# A nanobody against bacterial thioredoxin

Target, bacterial thioredoxin: MATVTVTEKTFNKTIEKGVTLIDFWATWCPPCQMQSPVLEELSNDLEGKVTIGKVDVDQEQNLAAQYQIQSIPTLLIFKDGQLVQSLVGFNPKPNLENVLAQYM

Starting nanobody (numbered sequentially, not by an antibody scheme): QLQLVESGGGLVQAGGSLRLSCTASGSTYHMGWFRQGPGKEREFVASINWDGTSIYYVDSVKGRFTISRDNAKNTLYLQMNSLKSEDTAVYYCAAWTSGPDYFIRHWGKGTRVTVSS

Every structure and binding outcome here comes from prediction, and nothing has been measured.

## The binder's loops around target W28 and Q59

The binder carrying Y56→F/I104→R is predicted to roughly match the starting design, which remains the running best. Without its hydroxyl, binder position 56 loses a hydrogen bond to target Q59 and only grazes D58 and Q59. R104 in CDR3 skims target Q70 and S71, as the isoleucine does. Binder W107 gains a hydrogen bond to target Q70, which may offset the loss.

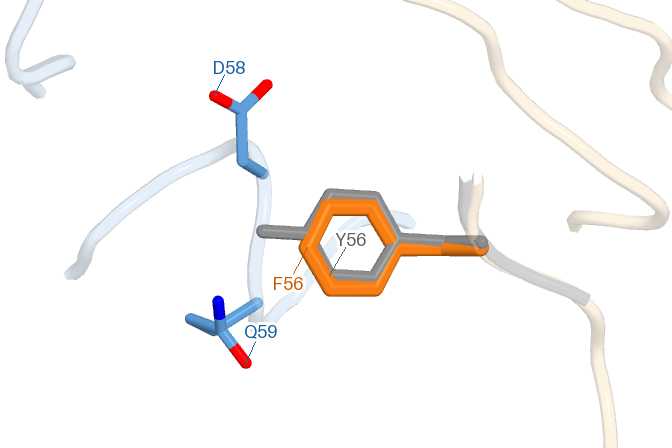
Y56→F beside target D58 and Q59, with the old side chain gray, the new one orange and target residues blue. Throughout, dashed lines are the polar contacts of just the one model drawn; the text follows the consensus of the predictions, so the two can differ.

The computed binding call for W96→T/F103→Q is a large loss. In the running best, these CDR3 aromatics both lie against target W28 and I72, with W96 also reaching target S71 and F103 covering target C29 and P30. The mutant cannot be placed reliably, plausibly because smaller, polar side chains cover this mostly nonpolar patch poorly.

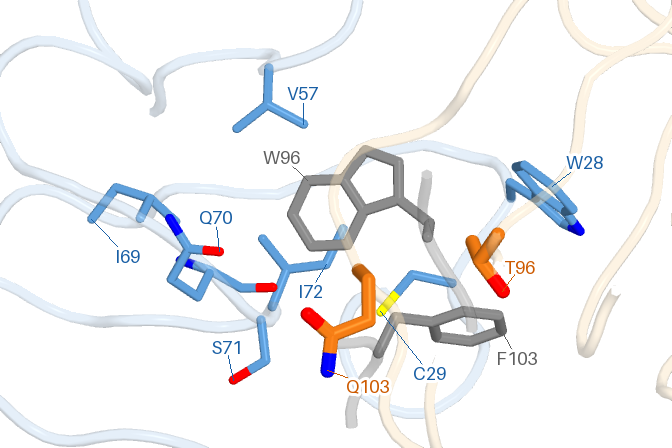
W96→T/F103→Q with target W28, C29, S71 and I72.

With H30→V/W96→L, the modelled interface is far worse than that of the running best. Binder H30, in CDR1, rests on target W28 and hydrogen-bonds to it, which a valine side chain cannot do. Leucine keeps position 96 hydrophobic but lacks the broad indole ring. No dependable pose emerges, suggesting that hydrophobicity alone is not enough at this pair of positions.

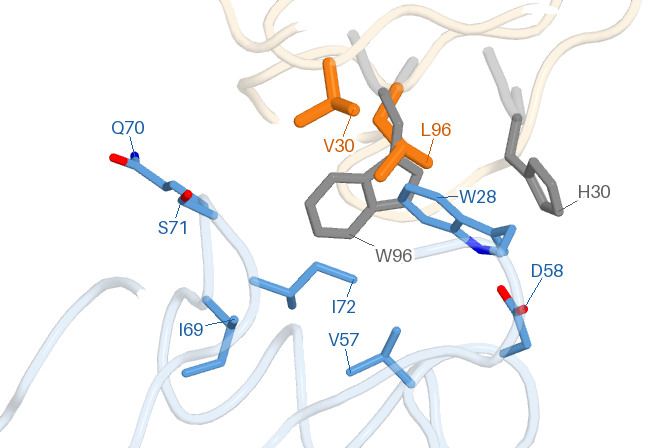
H30→V/W96→L near target W28, V57, D58 and I72.

Under W50→R/I55→T, the interface is expected to become stronger, and this mutant becomes the running best. Binder W50, in CDR2, leans on target W28, whereas R50 makes no lasting contact, and neither does position 55 before or after. Elsewhere, binder Y102 gains packing against target G89 and binder W107 a hydrogen bond to Q70. Removing the tryptophan may let the binder settle differently, but neither substitution is tested alone.

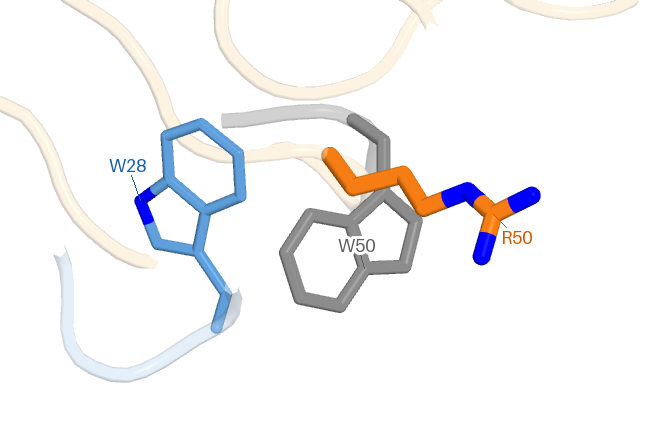
W50→R beside target W28.

## CDR1 and the CDR3 rim

The H30→P/Y102→F mutant shows greatly reduced predicted binding. Proline removes the side chain that hydrogen-bonds to target W28, and phenylalanine takes the hydroxyl off a ring that lies against target S71, V88 and G89. The resulting complex is too uncertain to show which change matters.

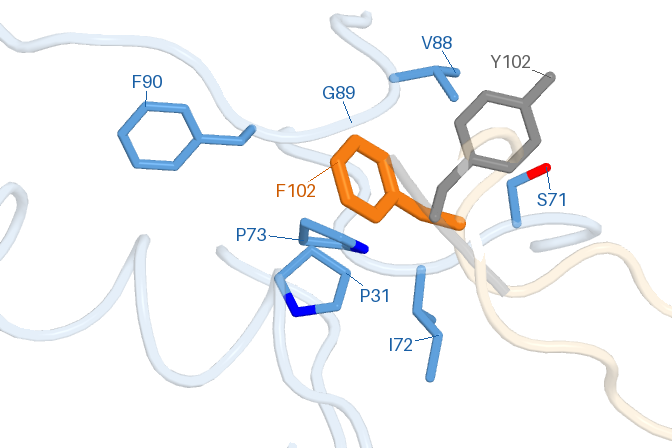
Y102→F overlaid on the earlier design's pose, near target S71, V88 and G89.

S98→A/I104→E is predicted to make the binder superior to the running best, and both substitutions are carried forward. Binder position 98 has no persistent target contact in either form, and E104 brushes target Q70 and S71 just as I104 does. Binder Y102 even loses its packing on target G89. Glutamate may suit a partly exposed site, but the contacts do not explain the gain.

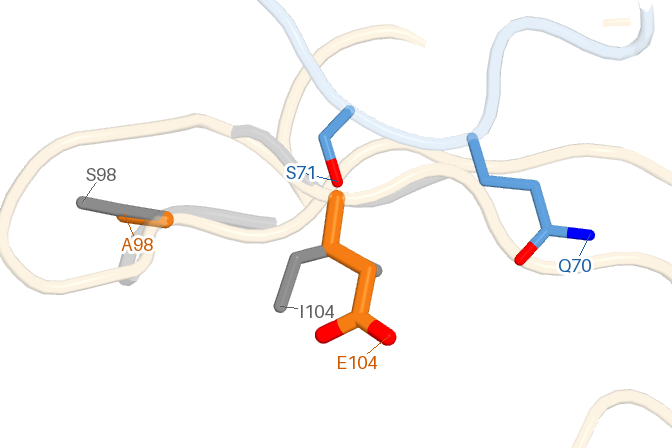
S98→A/I104→E with target Q70 and S71.

The binder carrying H30→P/N49→S is predicted to outperform the running best and takes its place. Binder P30 keeps the packing against target W28 without histidine's hydrogen bond, while position 49 has no steady contact before or after. Binder S47 regains a hydrogen bond to target Q61 seen in the starting design, and binder Y56 settles against target D58. Proline is therefore tolerated here, so its earlier failure probably depends on the accompanying substitution or the background.

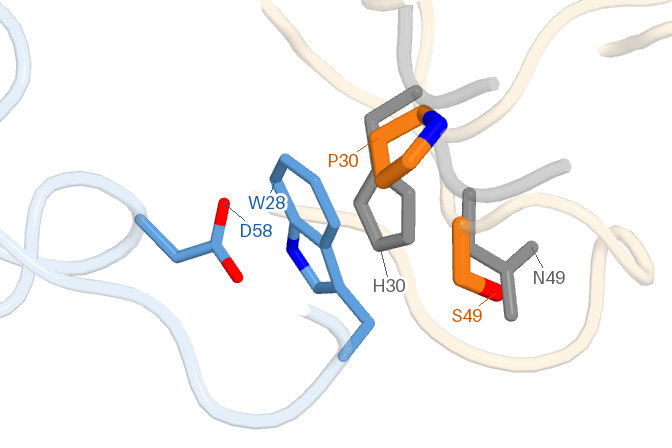
H30→P/N49→S with target W28 and D58.

For G99→R/D101→G, the computed call is a large loss. Binder G99 has no regular contact, and D101 only grazes target P31, P73, G89 and F90, yet the mutant finds no convincing placement. Moving a glycine and changing the charge may disturb the shape of CDR3, though the contacts cannot confirm this.

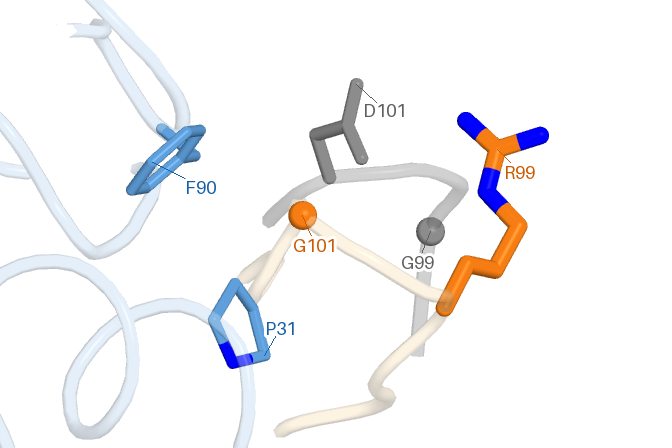
G99→R/D101→G overlaid on the earlier design's pose, near target P31 and F90.

With G99→R/Y102→F, the modelled interface is better than that of the running best, and both substitutions are kept. R99 forms no stable contact. Binder Y102 by now only skims target P31, S71, I72, P73 and G89, whereas F102 packs against S71, perhaps because the less polar ring seats more easily. Each substitution has already appeared in a much poorer mutant, so a failed pair does not rule out its members.

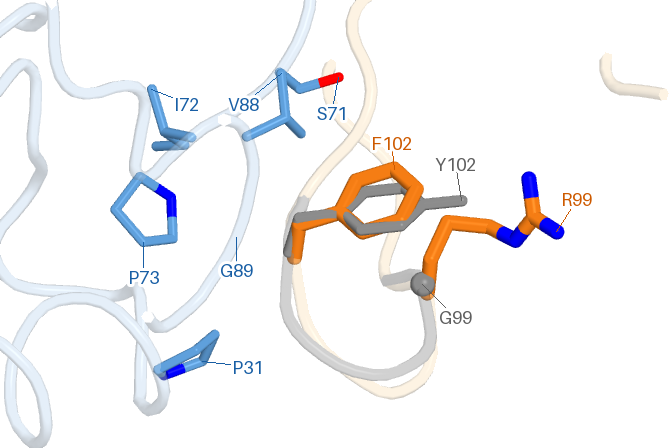
G99→R/Y102→F with target P31, S71, I72, P73, V88 and G89.

## The target's C29 patch and the polar edge at Q59 and Q70

Under D101→K/F103→V, the interface is expected to become much weaker. Binder V103 keeps the backbone hydrogen bond with target I72 and the packing on W28, C29 and I72, but no longer reaches target P30 and P31. K101 adds a backbone hydrogen bond with target F90, and binder F102 picks up target V88 and G89. Meanwhile, binder F44 loses its hydrogen bond to target N62, and binder S47 and R105 lose theirs to Q61. The new contacts apparently do not repay these losses.

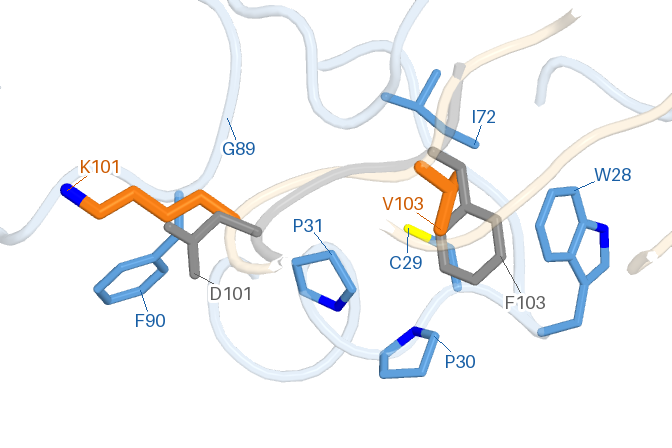
D101→K/F103→V with target W28, C29, P30, P31, I72 and F90.

The Y56→F/E104→D mutant shows sharply reduced binding in the prediction, with no trustworthy pose. Binder Y56 lies against target D58 and Q59 and hydrogen-bonds to Q59, a bond the phenylalanine ring cannot make. Aspartate shortens a side chain that only brushes target Q70 and S71. Y56→F is tolerated in the first mutant, so either the hydroxyl matters more in this background or D104 contributes to the loss.

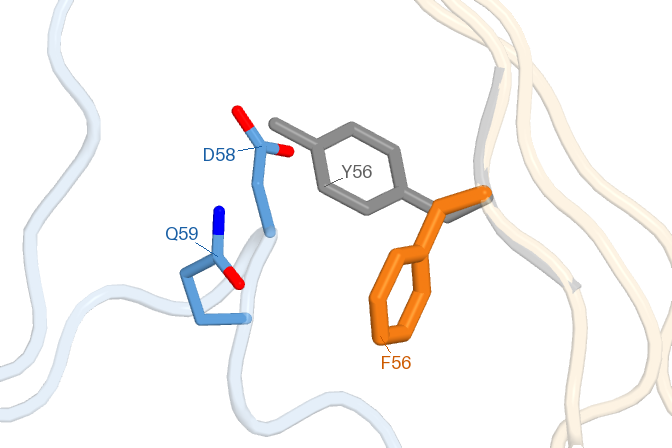
Y56→F overlaid on the earlier design's pose, beside target D58 and Q59.

P30→I/W96→M is predicted to leave the binder far inferior to the running best. Both original binder residues press rigid rings against target W28, and W96 also meets target S71 and I72. The mutant's placement is unresolved. A branched chain and a flexible thioether, although nonpolar, may not reproduce that shape.

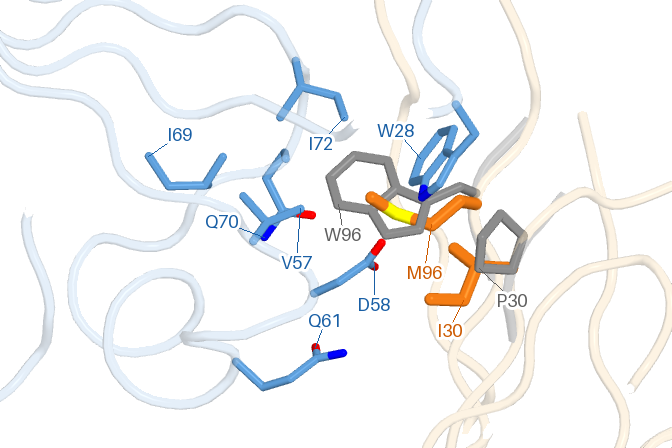
Binder P30→I/W96→M overlaid on the earlier design's pose, near target W28, V57 and I72.

The binder carrying W96→T/R105→S is predicted to underperform the running best by a wide margin. Binder R105 hydrogen-bonds to target Q61, lies along Q70 and pairs with the Q70 backbone. Serine could in principle keep the backbone bond but lacks the reach for the rest, and threonine cannot cover target W28 as tryptophan does. With both side chains shortened, no reliable complex is found.

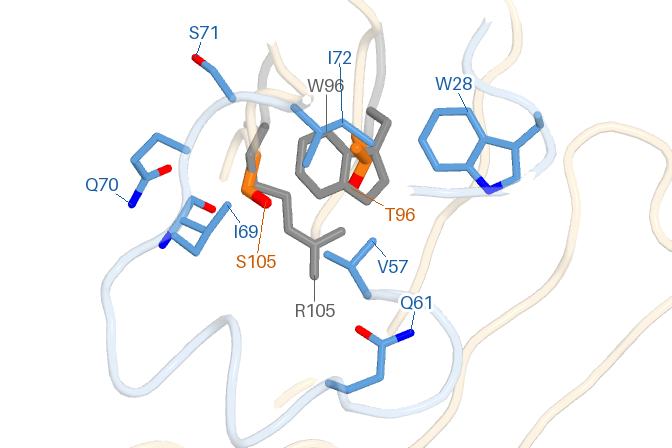
W96→T/R105→S overlaid on the earlier design's pose, near target W28, Q61, Q70 and I72.

The computed call for Y56→H/F103→W is a large loss. Binder W103 keeps all of phenylalanine's packing partners and the backbone bond with target I72. H56, however, only grazes target D58 and Q59 and lacks tyrosine's hydrogen bond, and binder Y29 loses its packing on target W28. The cost may come from the looser edge at position 56, from a bulkier ring shifting the binder, or from both.

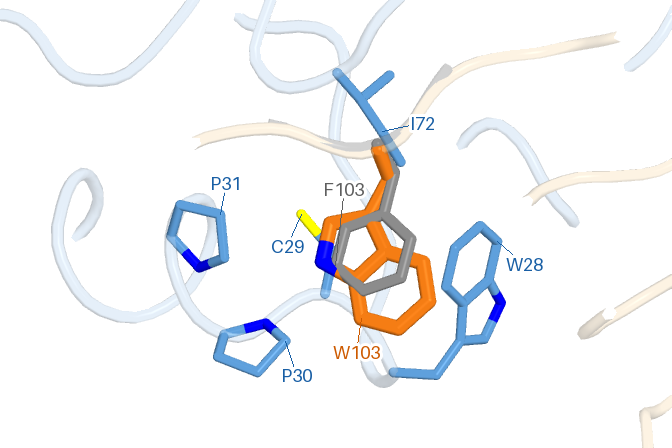
F103→W against target W28, C29, P30, P31 and I72.

## Target W28 and the Q70–I72 loop

With P30→H/W96→Y, the modelled interface is far worse than that of the running best. Binder H30 restores its hydrogen bond to target W28, and binder F102 gains contact with target V88. Y96 still meets target W28 and I72 but loses S71. Since histidine works in earlier designs, the smaller ring at 96 is a plausible cause, although giving up the proline may also cost something.

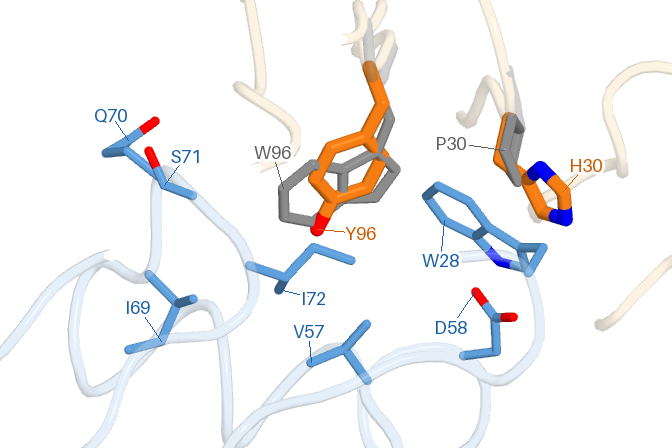
Binder P30→H/W96→Y with target W28, D58, S71 and I72.

Under Y29→R/W96→Y, binding is expected to become much weaker. Binder Y29 and W96 both rest against target W28, and the mutant exchanges one for a flexible, charged chain and the other for a smaller ring. Its pose is uncertain, which may reflect a thinner aromatic enclosure around that target tryptophan.

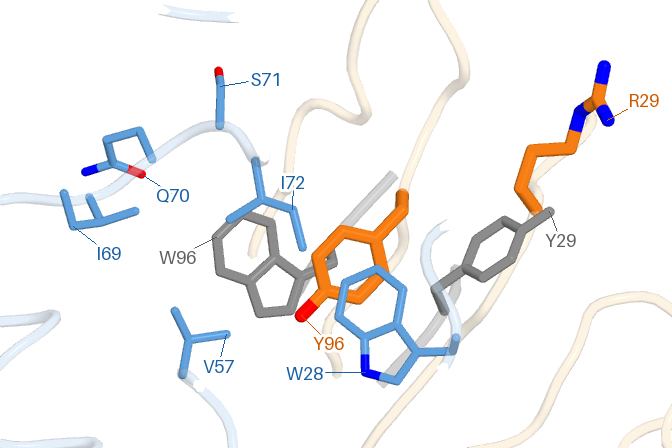
Y29→R/W96→Y near target W28, V57, S71 and I72.

The F102→Y/R105→N mutant shows much lower predicted binding and no well-defined placement. Tyrosine returns a hydroxyl to the binder ring beside target S71, while asparagine is probably too short to span target Q61 and Q70 as arginine does. Earlier running bests carry Y102, so suspicion falls more on position 105, without proof.

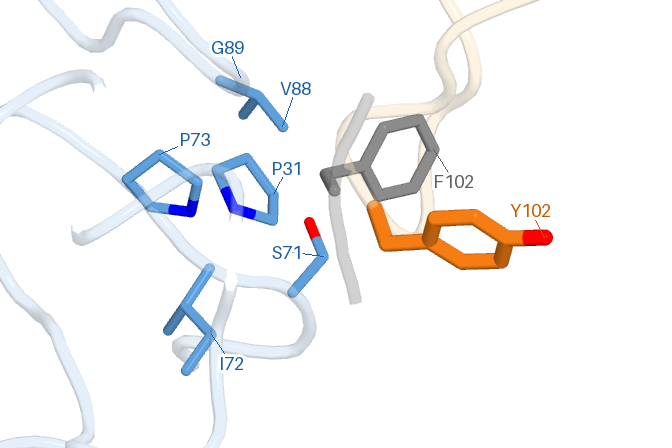
F102→Y among target P31, S71, I72, P73, V88 and G89.

D101→V/R105→N is predicted to make the binder far inferior to the running best. The arginine that links target Q61 and Q70 is again removed, and a nonpolar, branched residue replaces the aspartate near target P31 and F90. The complex cannot be modelled with confidence. A second loss with N105 strengthens the case for arginine, though every change to binder D101 also accompanies a loss.

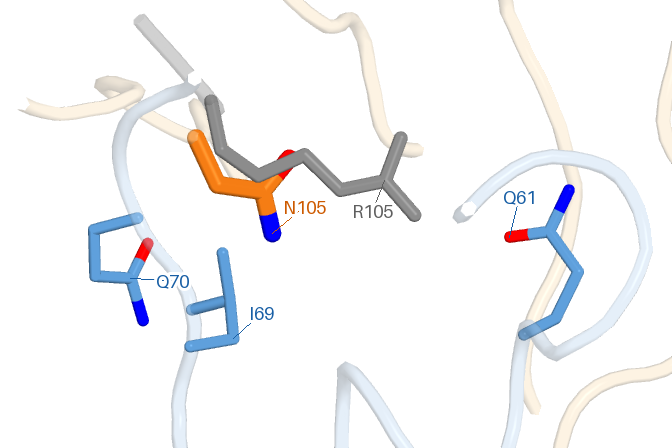
R105→N overlaid on the earlier design's pose, beside target Q61, I69 and Q70.

The binder carrying W96→Y/F102→D is predicted to fall far short of the running best. Both original binder rings contact target S71, with W96 also covering W28 and I72. The mutant has no credible pose, possibly because it shrinks one ring and replaces the other with a carboxylate that is costly to bury.

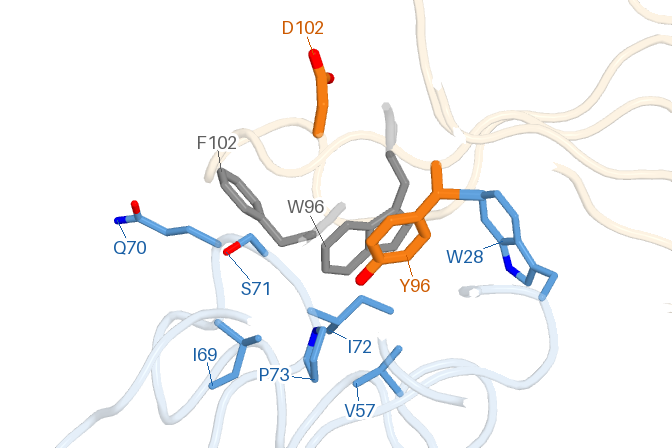
W96→Y/F102→D with target W28, S71, I72 and P73.

## The whole interface

The best design overall is the one reached with G99→R/Y102→F. It carries H30→P/N49→S/W50→R/I55→T/S98→A/G99→R/Y102→F/I104→E, has a confidently modelled interface and is predicted to bind far better than the starting nanobody.

Final sequence: QLQLVESGGGLVQAGGSLRLSCTASGSTYPMGWFRQGPGKEREFVASISRDGTSTYYVDSVKGRFTISRDNAKNTLYLQMNSLKSEDTAVYYCAAWTARPDFFERHWGKGTRVTVSS

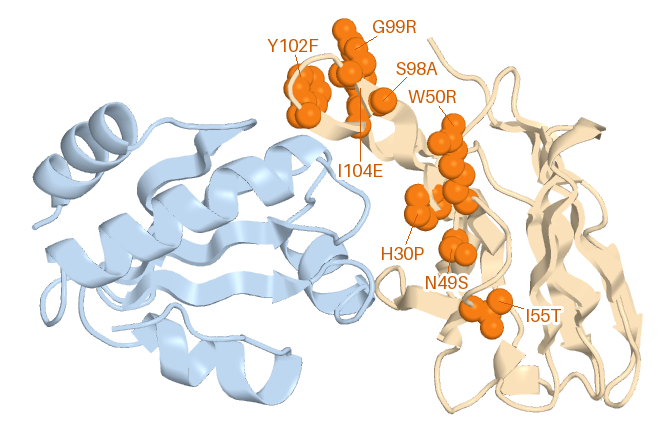
The final complex, with the target pale blue, the binder pale orange and side chains that differ from the start as orange spheres.

The predictions favor a binder that surrounds target W28 with rings, here binder Y29, P30, W96 and F103. Tryptophan at 96 also reaches target S71 and I72. Phenylalanine at 103 covers target C29, P30 and P31 while pairing with the I72 backbone, and binder F102 adds packing on target S71.

Around this core they favor hydrogen-bonding partners for the target's amide side chains and nearby backbone: binder Y56 for Q59, S47 for Q61, the F44 backbone for N62, W107 for Q70, and a long arginine at 105 for both Q61 and Q70.

The predicted gains come from the rim and from positions with little direct contact. The changes to avoid are replacing binder W96, resizing F103, shortening R105 and altering D101, each of which accompanies a large predicted loss whenever it is tried. Because all substitutions come in pairs, these preferences are inferences, and a substitution that fails with one partner and background can succeed with another.